# Teaching a Nanobody to Grip a KTSC Domain

The target is a KTSC domain-containing protein from Comamonadaceae, and the sequence here may be just one domain of it.

Target: MHYDKSLHRDHVKSEAVRSIGYDEREWVLQVRFNNGKLYNYFRVPPHEFHALRGAESIGAYLNREIKPYYEYEEAETEASGG

Starting design, a nanobody numbered sequentially along its chain: QVQLVESGGGLVQPGGSLRLSCAASGFTSSFLGMGWYRQAPGKQRELVARFDYEGRKYYADSVKGRFTISGDNAKNTVYLQMNSLKPEDTAVYYCNAIELDEETGRPGPEYWGQGTQVTVSS

Backbone model:
């Protein structure tokens, strides 16, 4: 699976995660990590994104509930960052 | 064995209309989402429209206002009403469905139909 768009992302309070964005049309979760890496998670339904956004720890939720269950790919870093 | 069967494709003049149907059989659970993709020769496959398990509808910008997806998540059928057709809409249209894993609310297996040709030409 491949996704080459840069989404609008909201900054979050997390040791691991800088910002998260979501494409409701294509069901892609896009995560910018504090180390600068950008990841796309595929086939993520809207309710999973809302659960992630509302989690007490976004980093823990990602590791426990997203990474094991969804295909993902590191995206190319865009110059605009964020 | 889940099967998706498309119907309703054909040849139509610019400005015309077609209605695609996709019937699913052999499934054991509800669908998380059903929708339509299309692929023209020499181009990448693109999402046209999606209908999810909560009844939300999503459209590609190129078809918004002209195409309408409909159906019922409890039923095994999704429709695509295509109005004001243009030559640029010429493609093979594929039905897509993602099963719902009802225990977790997460995606189960994904299925594709064989495709139906839509040709818009004078």
């Amino acid at each position: 699976m491949h996704y080459d768009k840069s989404l609008h992302r909201d900054h979050v309070k997390s040791e691991a995660v800088r910002s998260i964005g979501y494409d409701e049309r294509e069901w892609v979760l896009q995560v910018r990590f504090n180390n600068g890496k950008l990841y796309n998670y595929f086939r993520v339904p809207p309710h999973e994104f809302h659960a992630l956004r509302g989690a007490e720890s976004i980093g823990a939720y990602l590791n426990r509930e997203i990474k094991p269950y969804y295909e993902y790919e590191e995206a190319e870093t865009e110059a605009s960052g964020g | 064995q889940v099967q998706l069967v498309e119907s309703g494709g054909g040849l139509v003049q610019p400005g015309g209309s077609l209605r695609l149907s996709c019937a699913a059989s052999g499934f054991t659970s509800s669908f998380l989402g059903m929708g339509w993709y299309r692929q023209a020769p020499g181009k990448q496959r693109e999402l046209v429209a999606r209908f999810d398990y909560e009844g939300r509808k999503y459209y590609a910008d190129s078809v918004k206002g002209r195409f309408t997806i409909s159906g019922d998540n409890a039923k095994n059928t999704v429709y695509l009403q295509m109005n004001s057709l243009k030559p640029e809409d010429t493609a093979v249209y594929y039905c897509n469905a993602i099963e719902l894993d009802e225990e977790t609310g997460r995606p189960g297996p994904e299925y594709w139909g064989q495709g139906t040709q839509v040709t818009v030409s004078s």

Structures and changes in binding alike come from computer prediction; nothing here has been measured at the bench.

## Round 1: G33Y and D52W

Problem: Gly33 sits in CDR1 of the binder and Asp52 in CDR2. One swap gives the bare glycine a tyrosine ring, and the other trades a small acid for a large, neutral tryptophan. Explain whether the double variant gains or loses affinity for the target compared with the starting design.

Solution: It is predicted to lose affinity, so the starting design remains the working design. The contacts can't say why, because neither the starting design nor the variant is placed on the target with any confidence. One possibility is that two bulky rings are simply too large for these positions, but the two swaps can't be judged separately.

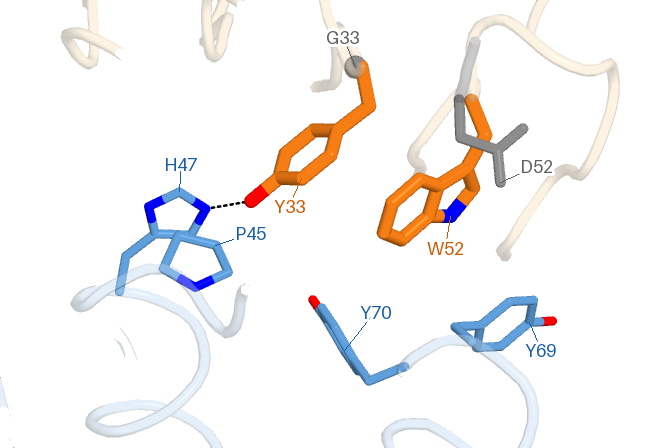
Close-up of G33Y and D52W, the old binder laid onto the new pose, with old side chains in gray, new ones in orange and the target's Pro45, His47, Tyr69 and Tyr70 in blue. Only one of the repeated predictions is pictured each time, with dashes for its possible hydrogen bonds; a bond that most other predictions lack is treated as absent in the text.

## Round 2: R106F and P107I

Problem: Both residues are neighbors in the binder's CDR3. Arg106 is long and positively charged, and phenylalanine replaces that charge with a greasy ring. Pro107 is rigid, and isoleucine is a more flexible, branched replacement. True or false: R106F and P107I together would boost the binder's affinity for the target.

Solution: False; predicted affinity goes down, and the working design stands. Again there is no trustworthy pose before or after, so no contact can be blamed. Losing the positive charge at 106 may matter, though this pair alone can't separate that from the change at 107.

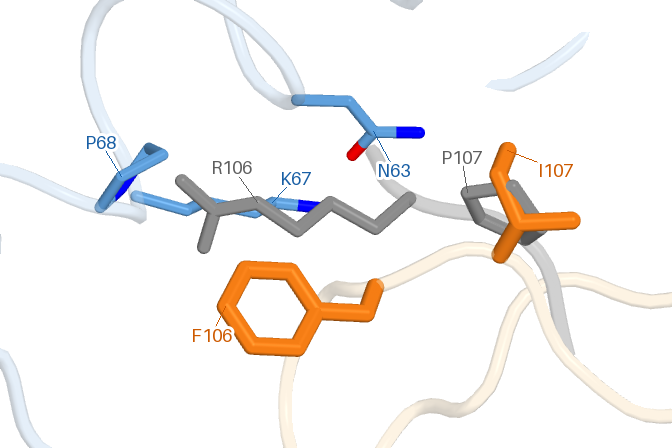
Close-up of R106F and P107I, the old binder laid onto the new pose, with the target's Asn63, Lys67 and Pro68.

## Round 3: R106T

Problem: Here Arg106 in CDR3 changes alone. Threonine is much shorter than arginine, and polar but uncharged. Comment on whether R106T favors or disfavors binding to the target.

Solution: It is predicted to disfavor binding, and the working design keeps its arginine. The binder still has no dependable placement, so the contacts leave the result unexplained. Since this swap stands alone, though, the loss belongs to position 106. The likeliest reason is that threonine offers neither the reach nor the charge of arginine.

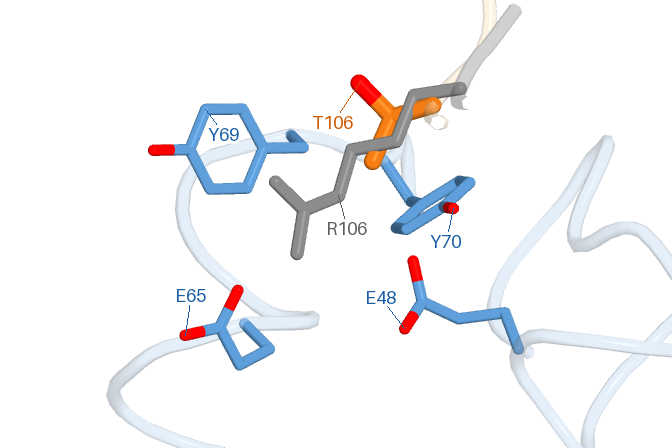
Close-up of R106T, with the target's Glu48, Glu65, Tyr69 and Tyr70.

## Round 4: R56Y

Problem: Arg56 lies in the binder's CDR2. Tyrosine gives up the positive charge and brings an aromatic ring with a hydroxyl at its tip. Does R56Y help or hurt?

Solution: It helps, according to the prediction, and R56Y joins the working design. The binder now has a pose clear enough to read: Tyr56 lies against the target's Pro46, His47 and His50. An aromatic side chain probably suits this patch of proline and histidine rings better than a charged one. What Arg56 was doing before can't be said, as its pose was never settled.

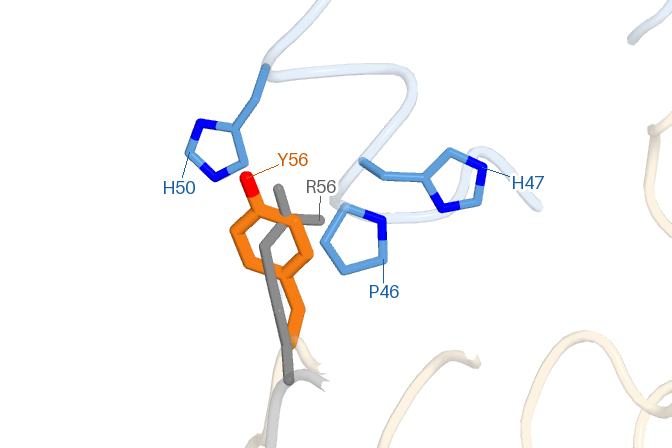
Close-up of R56Y, the old binder laid onto the new pose, with the target's Pro46, His47 and His50.

## Round 5: L100R

Problem: Leu100 is a greasy residue in CDR3, and arginine makes it long and positively charged. Would L100R be a step backward for this binder?

Solution: No, a step forward, at least as modelled, and Arg100 is carried into the working design. The contacts don't explain it. Neither the leucine nor the arginine touches the target in any lasting way. An exposed arginine is generally more at ease in water than an exposed leucine, which may be part of the answer.

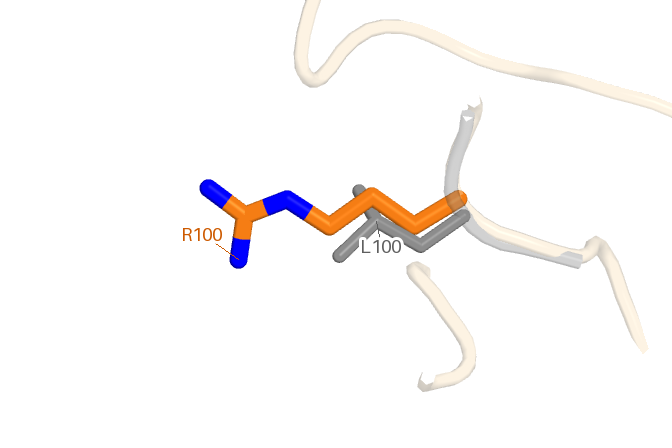
Close-up of L100R, with no target residue near enough to be drawn.

## Round 6: D52Q

Problem: Asp52 in CDR2 returns, this time changing alone to glutamine, which is a little longer, still polar, and no longer charged. Is it true that D52Q would leave binding to the target unaffected?

Solution: Yes, predicted binding is essentially unaffected, and the working design keeps Asp52. The contacts do shift. Asp52 lies against the target's Trp27, Pro46 and His47 and hydrogen-bonds to the backbone of His47. Gln52 gives up His47 but gains a hydrogen bond to Trp27. Nearby, the binder's Leu32 picks up Trp27 while its Thr104 lets go of the target's Tyr69. These gains and losses may roughly cancel.

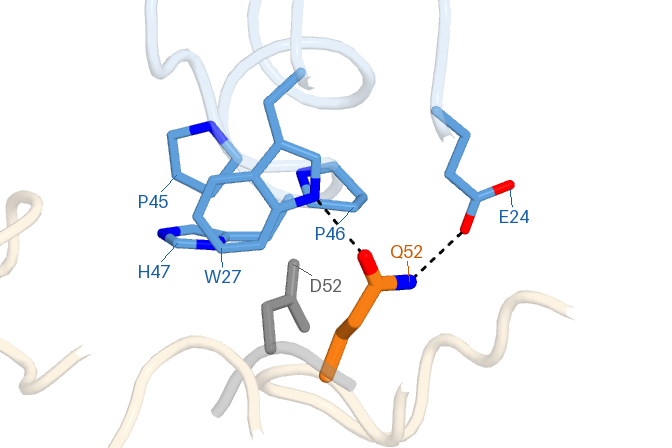
Close-up of D52Q, with the target's Glu24, Trp27, Pro45, Pro46 and His47.

## Round 7: Y58W and G108V

Problem: Tyr58 is in CDR2 and Gly108 in CDR3. Tryptophan is a larger aromatic than tyrosine, and valine adds a branched side chain where glycine has none. Explain whether the double variant gains or loses affinity compared with the working design.

Solution: It is predicted to lose affinity, and neither swap is kept. Locally, little changes: residue 58 still rests on the target's Glu24 and Arg25, and the backbone of residue 108 still hydrogen-bonds to Arg43. The damage shows elsewhere. The binder's Asp52 moves from His47 to Pro45, Thr104 loses Tyr69, and Arg106 loses its salt bridge with Glu48. The added bulk may nudge the binder out of place, but which swap is responsible stays open.

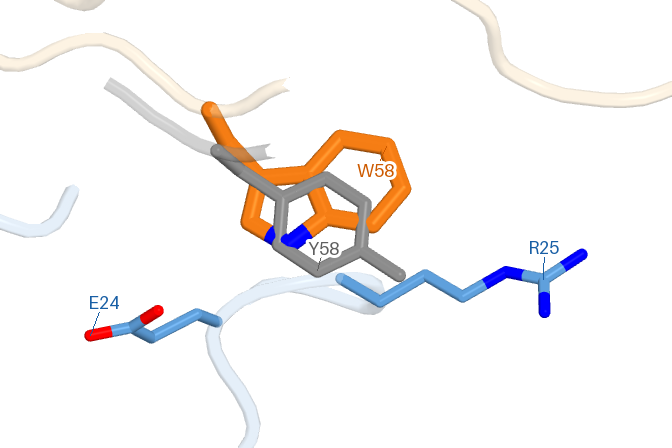
Close-up of Y58W, with the target's Glu24 and Arg25.

## Round 8: G33W and Y53T

Problem: Gly33 in CDR1 receives the largest natural side chain, while Tyr53 in CDR2 shrinks to threonine and loses its ring. True or false: this pair would boost the binder's affinity for the target.

Solution: False; predicted affinity falls a long way, and the working design is unchanged. In that design Gly33 only grazes the target's Trp27, and Tyr53 lies against His47. With both swaps made, the model no longer settles on a placement at all. Tryptophan may be too big for a spot that glycine fills so lightly, though the loss of Tyr53 could contribute too.

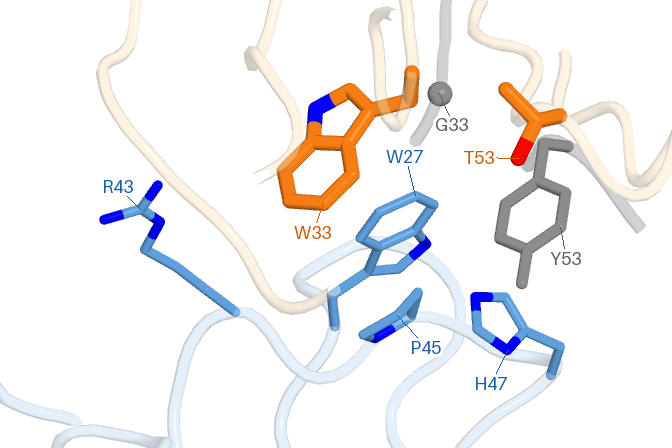
Close-up of G33W and Y53T, with the target's Trp27, Arg43, Pro45 and His47.

## Round 9: L32I and E54Y

Problem: Leu32 in CDR1 becomes isoleucine, a greasy residue of the same size but a different shape. Glu54 in CDR2 gives up its negative charge for tyrosine's ring. Comment on whether the pair favors or disfavors binding to the target.

Solution: The prediction is that it favors binding, and both swaps enter the working design. Leu32 makes only light contact with the target's Trp27 and His47, whereas Ile32 sits firmly against Trp27 and Pro45. Residue 54 leans on His47 before and after. The better greasy contact at 32 is a plausible reason, but the swaps arrive together, so neither can claim the gain.

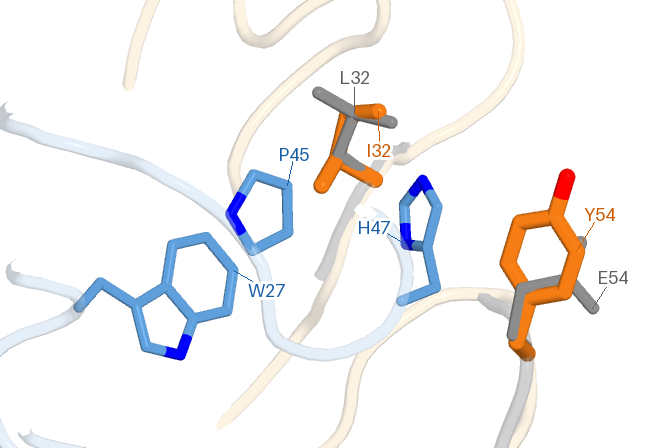
Close-up of L32I and E54Y, with the target's Trp27, Pro45 and His47.

## Round 10: Y54D

Problem: The new Tyr54 in CDR2 changes to aspartate, which is small and negatively charged. Does Y54D help or hurt?

Solution: It hurts, by the model's reckoning, and Tyr54 stays. On contacts alone this is a surprise: Asp54 keeps its place against the target's His47 and even adds a hydrogen bond to it. An acid pays a price for leaving water, and here that price may exceed what the new bond returns.

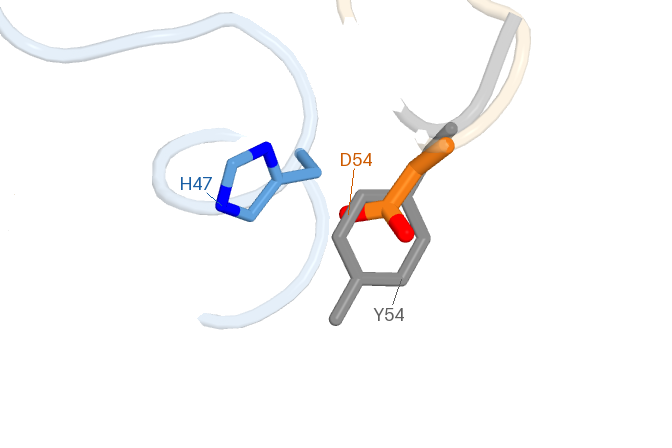
Close-up of Y54D, with the target's His47.

## Round 11: Y56F and T104P

Problem: Phenylalanine at position 56 in CDR2 keeps tyrosine's ring but drops the hydroxyl. Proline at position 104 in CDR3 replaces a flexible polar residue with a rigid one. Would this pair be a step backward for the binder?

Solution: Yes, binding is expected to worsen, and by a wide margin, so the working design holds. There, Tyr56 covers the target's Pro46, His47 and His50, and Thr104 touches Tyr69. The double variant has no reliable pose, so those contacts can't be traced. Proline's stiffness may disturb the CDR3 loop, but the missing hydroxyl can't be ruled out.

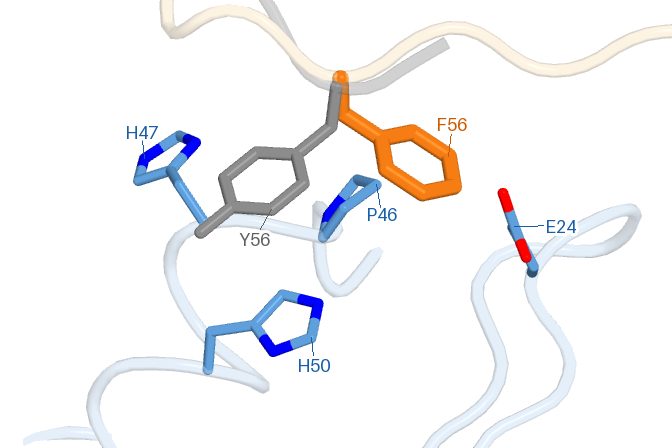
Close-up of Y56F, the variant laid onto the earlier design's pose, with the target's Glu24, Pro46, His47 and His50.

## Round 12: Y53S

Problem: Tyr53 in CDR2 changes alone to serine, swapping a large ring for a small polar side chain. Is it true that Y53S would leave binding to the target unaffected?

Solution: Yes, as computed it is essentially unaffected, and the working design keeps Tyr53. In the current pose this tyrosine has no lasting contact with the target, and Ser53 merely brushes His47. With so little at stake on either side, a level result makes sense.

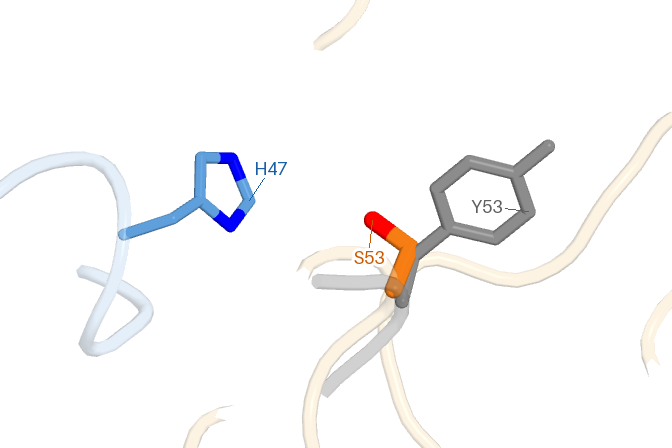
Close-up of Y53S, with the target's His47.

## Round 13: R106N

Problem: Arg106 in CDR3 comes up again, now with a pose to read. Asparagine is polar, but shorter and uncharged. Explain whether R106N gains or loses affinity compared with the working design.

Solution: It is predicted to lose a great deal, and the arginine stays. Arg106 forms salt bridges with the target's Glu48 and Glu65, hydrogen-bonds to the backbone of Glu65, and rests on Tyr69 and Tyr70. Asn106 retains only Tyr69. Without a positive charge it can't form a salt bridge with either acid, which probably accounts for much of the drop.

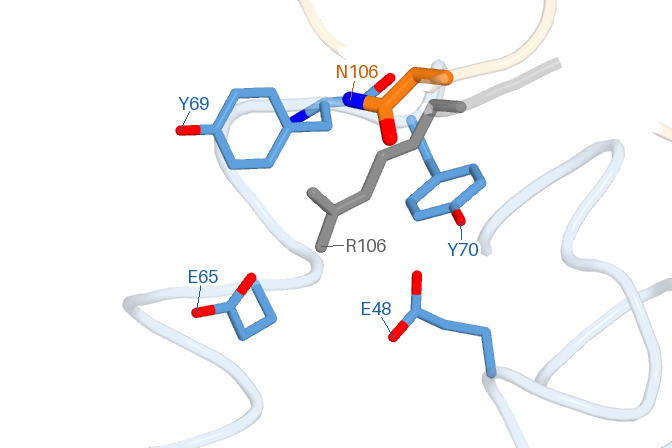
Close-up of R106N, with the target's Glu48, Glu65, Tyr69 and Tyr70.

## Round 14: R50L

Problem: Arg50 in CDR2 becomes leucine, which is greasy, shorter and unable to hydrogen-bond through its side chain. True or false: R50L would boost the binder's affinity for the target.

Solution: False; modelled affinity goes down, and Arg50 remains. The arginine lies against the target's Trp27 and hydrogen-bonds to the backbone of Arg25. Leucine keeps the Trp27 contact but not the hydrogen bond, and that missing bond is the likely cost.

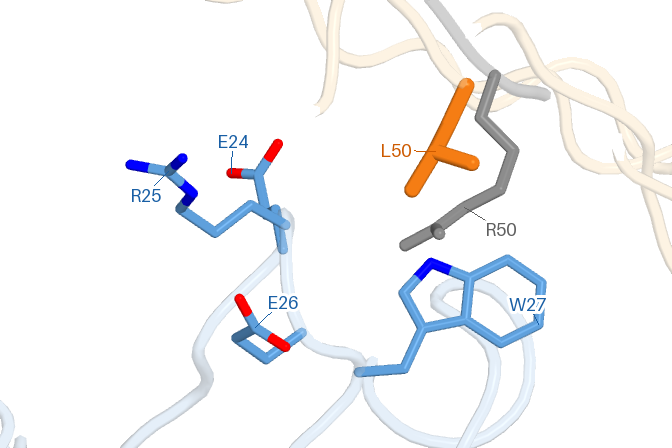
Close-up of R50L, with the target's Glu24, Arg25, Glu26 and Trp27.

## Round 15: Y53S and Y54A

Problem: Y53S returns with a partner. Next door in CDR2, Tyr54 shrinks to alanine, a single methyl group. Comment on whether the pair favors or disfavors binding to the target.

Solution: It favors binding, the model predicts, and both swaps go into the working design. Ser53 only skims the target's His47, and Ala54 still rests against that histidine despite its small size. The binder's Asp52 also gains contact with Trp27. Because Y53S alone left binding level, the gain points to Y54A or to the two together. A smaller residue at 54 may give its neighbors room to settle.

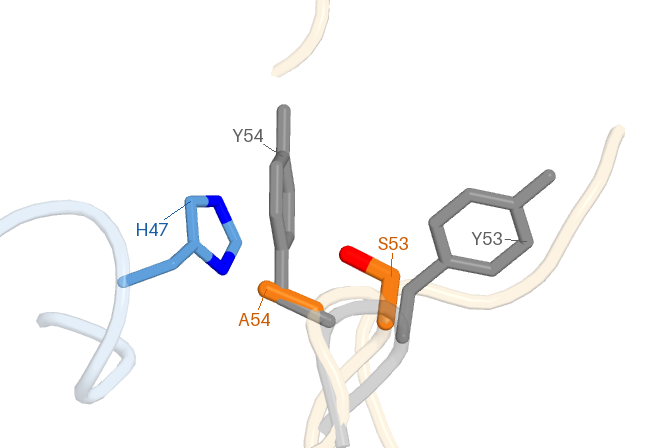
Close-up of Y53S and Y54A, with the target's His47.

## Round 16: I32M and Y56R

Problem: Ile32 in CDR1 becomes methionine, longer and floppier but still greasy. Tyr56 in CDR2 goes back to the arginine of the starting design. Does the pair help or hurt?

Solution: It hurts badly, on prediction, and the working design is untouched. Ile32 nestles against the target's Trp27, Pro45 and His47, while Tyr56 covers Pro46, His47 and His50. With both replaced, no dependable pose remains. Losing the ring at 56 fits the gain seen when it first arrived, but methionine's share is unknown.

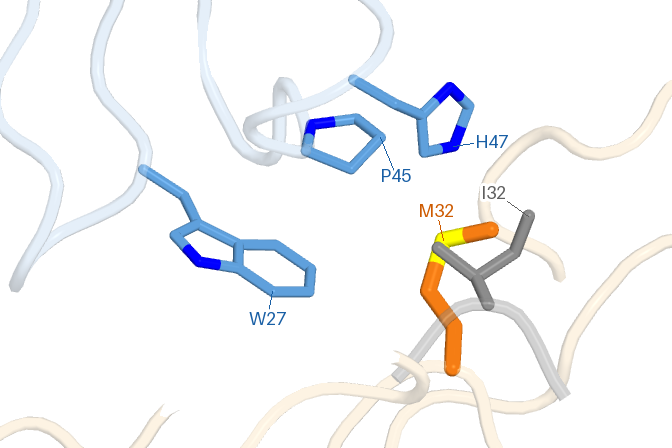
Close-up of I32M, with the target's Trp27, Pro45 and His47.

## Round 17: D52Q

Problem: The same CDR2 swap as in round 6 is now made on a working design that has changed around it. Would D52Q be a step backward for this binder?

Solution: Yes, and a large one by prediction, so Asp52 stays. It now hydrogen-bonds to both the backbone and the side chain of the target's His47, while lying against Trp27, Pro46 and His47. Gln52 gains a hydrogen bond to Trp27 but loses all contact with His47, and the binder's Ala54 lets go of that histidine too. Asp52 seems to have more to lose here than it did in round 6.

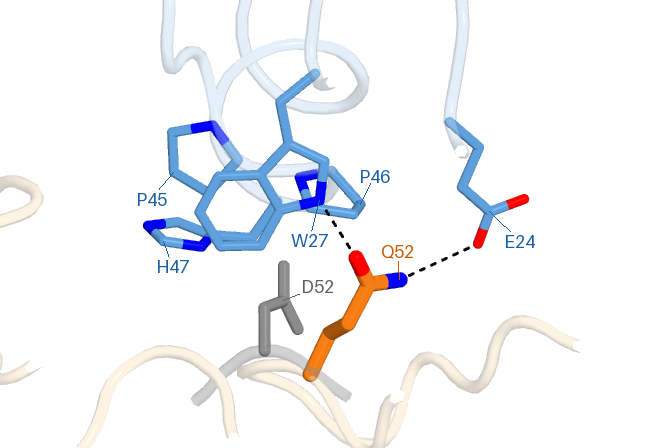
Close-up of D52Q, with the target's Glu24, Trp27, Pro45, Pro46 and His47.

## Round 18: S53T and Y56P

Problem: Both positions are in CDR2. Threonine adds a methyl group to Ser53, and proline replaces the ring of Tyr56 with something small and rigid. Is it true that this pair would leave binding to the target unaffected?

Solution: No, binding would drop sharply, as the model sees it, and the working design stands. Thr53 loses Ser53's faint touch on the target's His47. Pro56 only grazes Pro46 and His50, where Tyr56 had covered both along with His47. The smaller surface at 56 is the likelier cause, though the swaps were not tested apart.

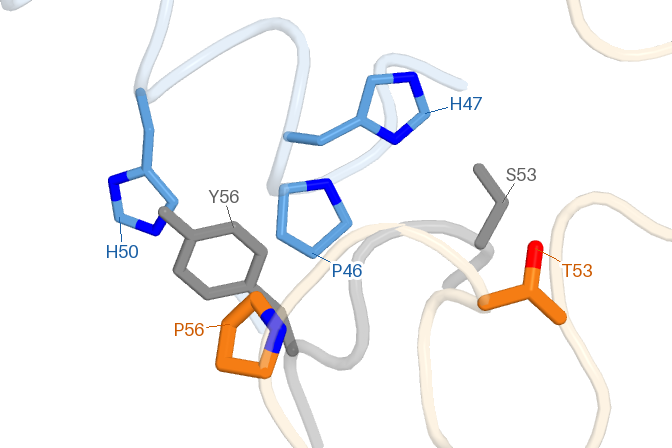
Close-up of S53T and Y56P, with the target's Pro46, His47 and His50.

## The best design

The best design overall is the working design from round 15. It differs from the start by L32I, Y53S, E54A, R56Y and L100R, and is predicted to bind far better, through an interface modelled with moderate confidence.

Best design: QVQLVESGGGLVQPGGSLRLSCAASGFTSSFIGMGWYRQAPGKQRELVARFDSAGYKYYADSVKGRFTISGDNAKNTVYLQMNSLKPEDTAVYYCNAIERDEETGRPGPEYWGQGTQVTVSS

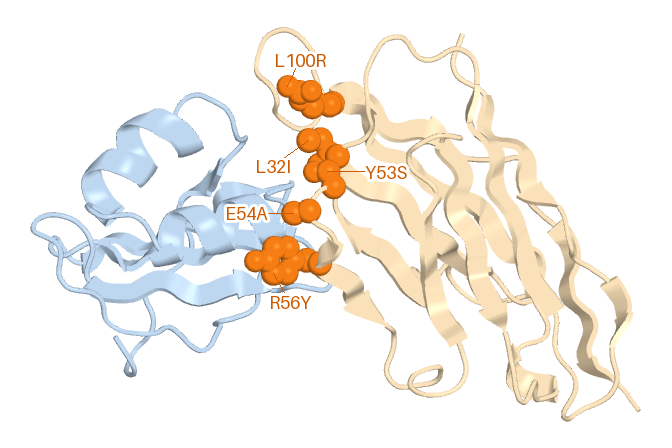
The whole final complex, with the target in pale blue, the binder in pale orange and the side chains that differ from the start as orange spheres.

## What this target wants from a binder

The predictions favor a binder that meets two kinds of surface. The first is a patch of rings around the target's Trp27, Pro45, Pro46, His47 and His50. Position 56 wants tyrosine there: it beat arginine on its own, and every pair that removed it did far worse. Position 32 seems to want a compact, greasy residue such as isoleucine, though it was only tested in pairs. Position 52 favors aspartate, whose hold on His47 matters more in the finished design than it did early on.

The second surface is polar. Position 106 wants arginine, to meet Glu48 and Glu65; threonine and asparagine each lost on their own. Position 50 also favors arginine, which reaches the backbone of Glu24 and Arg25 while covering Trp27.

Elsewhere, restraint pays. Position 54 looks best small and uncharged, and aspartate is worth avoiding there. Position 53 accepts tyrosine or serine about equally. Glycine is the safer choice at 33, since both pairs that put a large ring there lost, although their partners may share the blame. The same caution covers extra bulk at 58 and 108, and proline at 104. Arginine at 100 is favored for reasons the contacts don't reveal.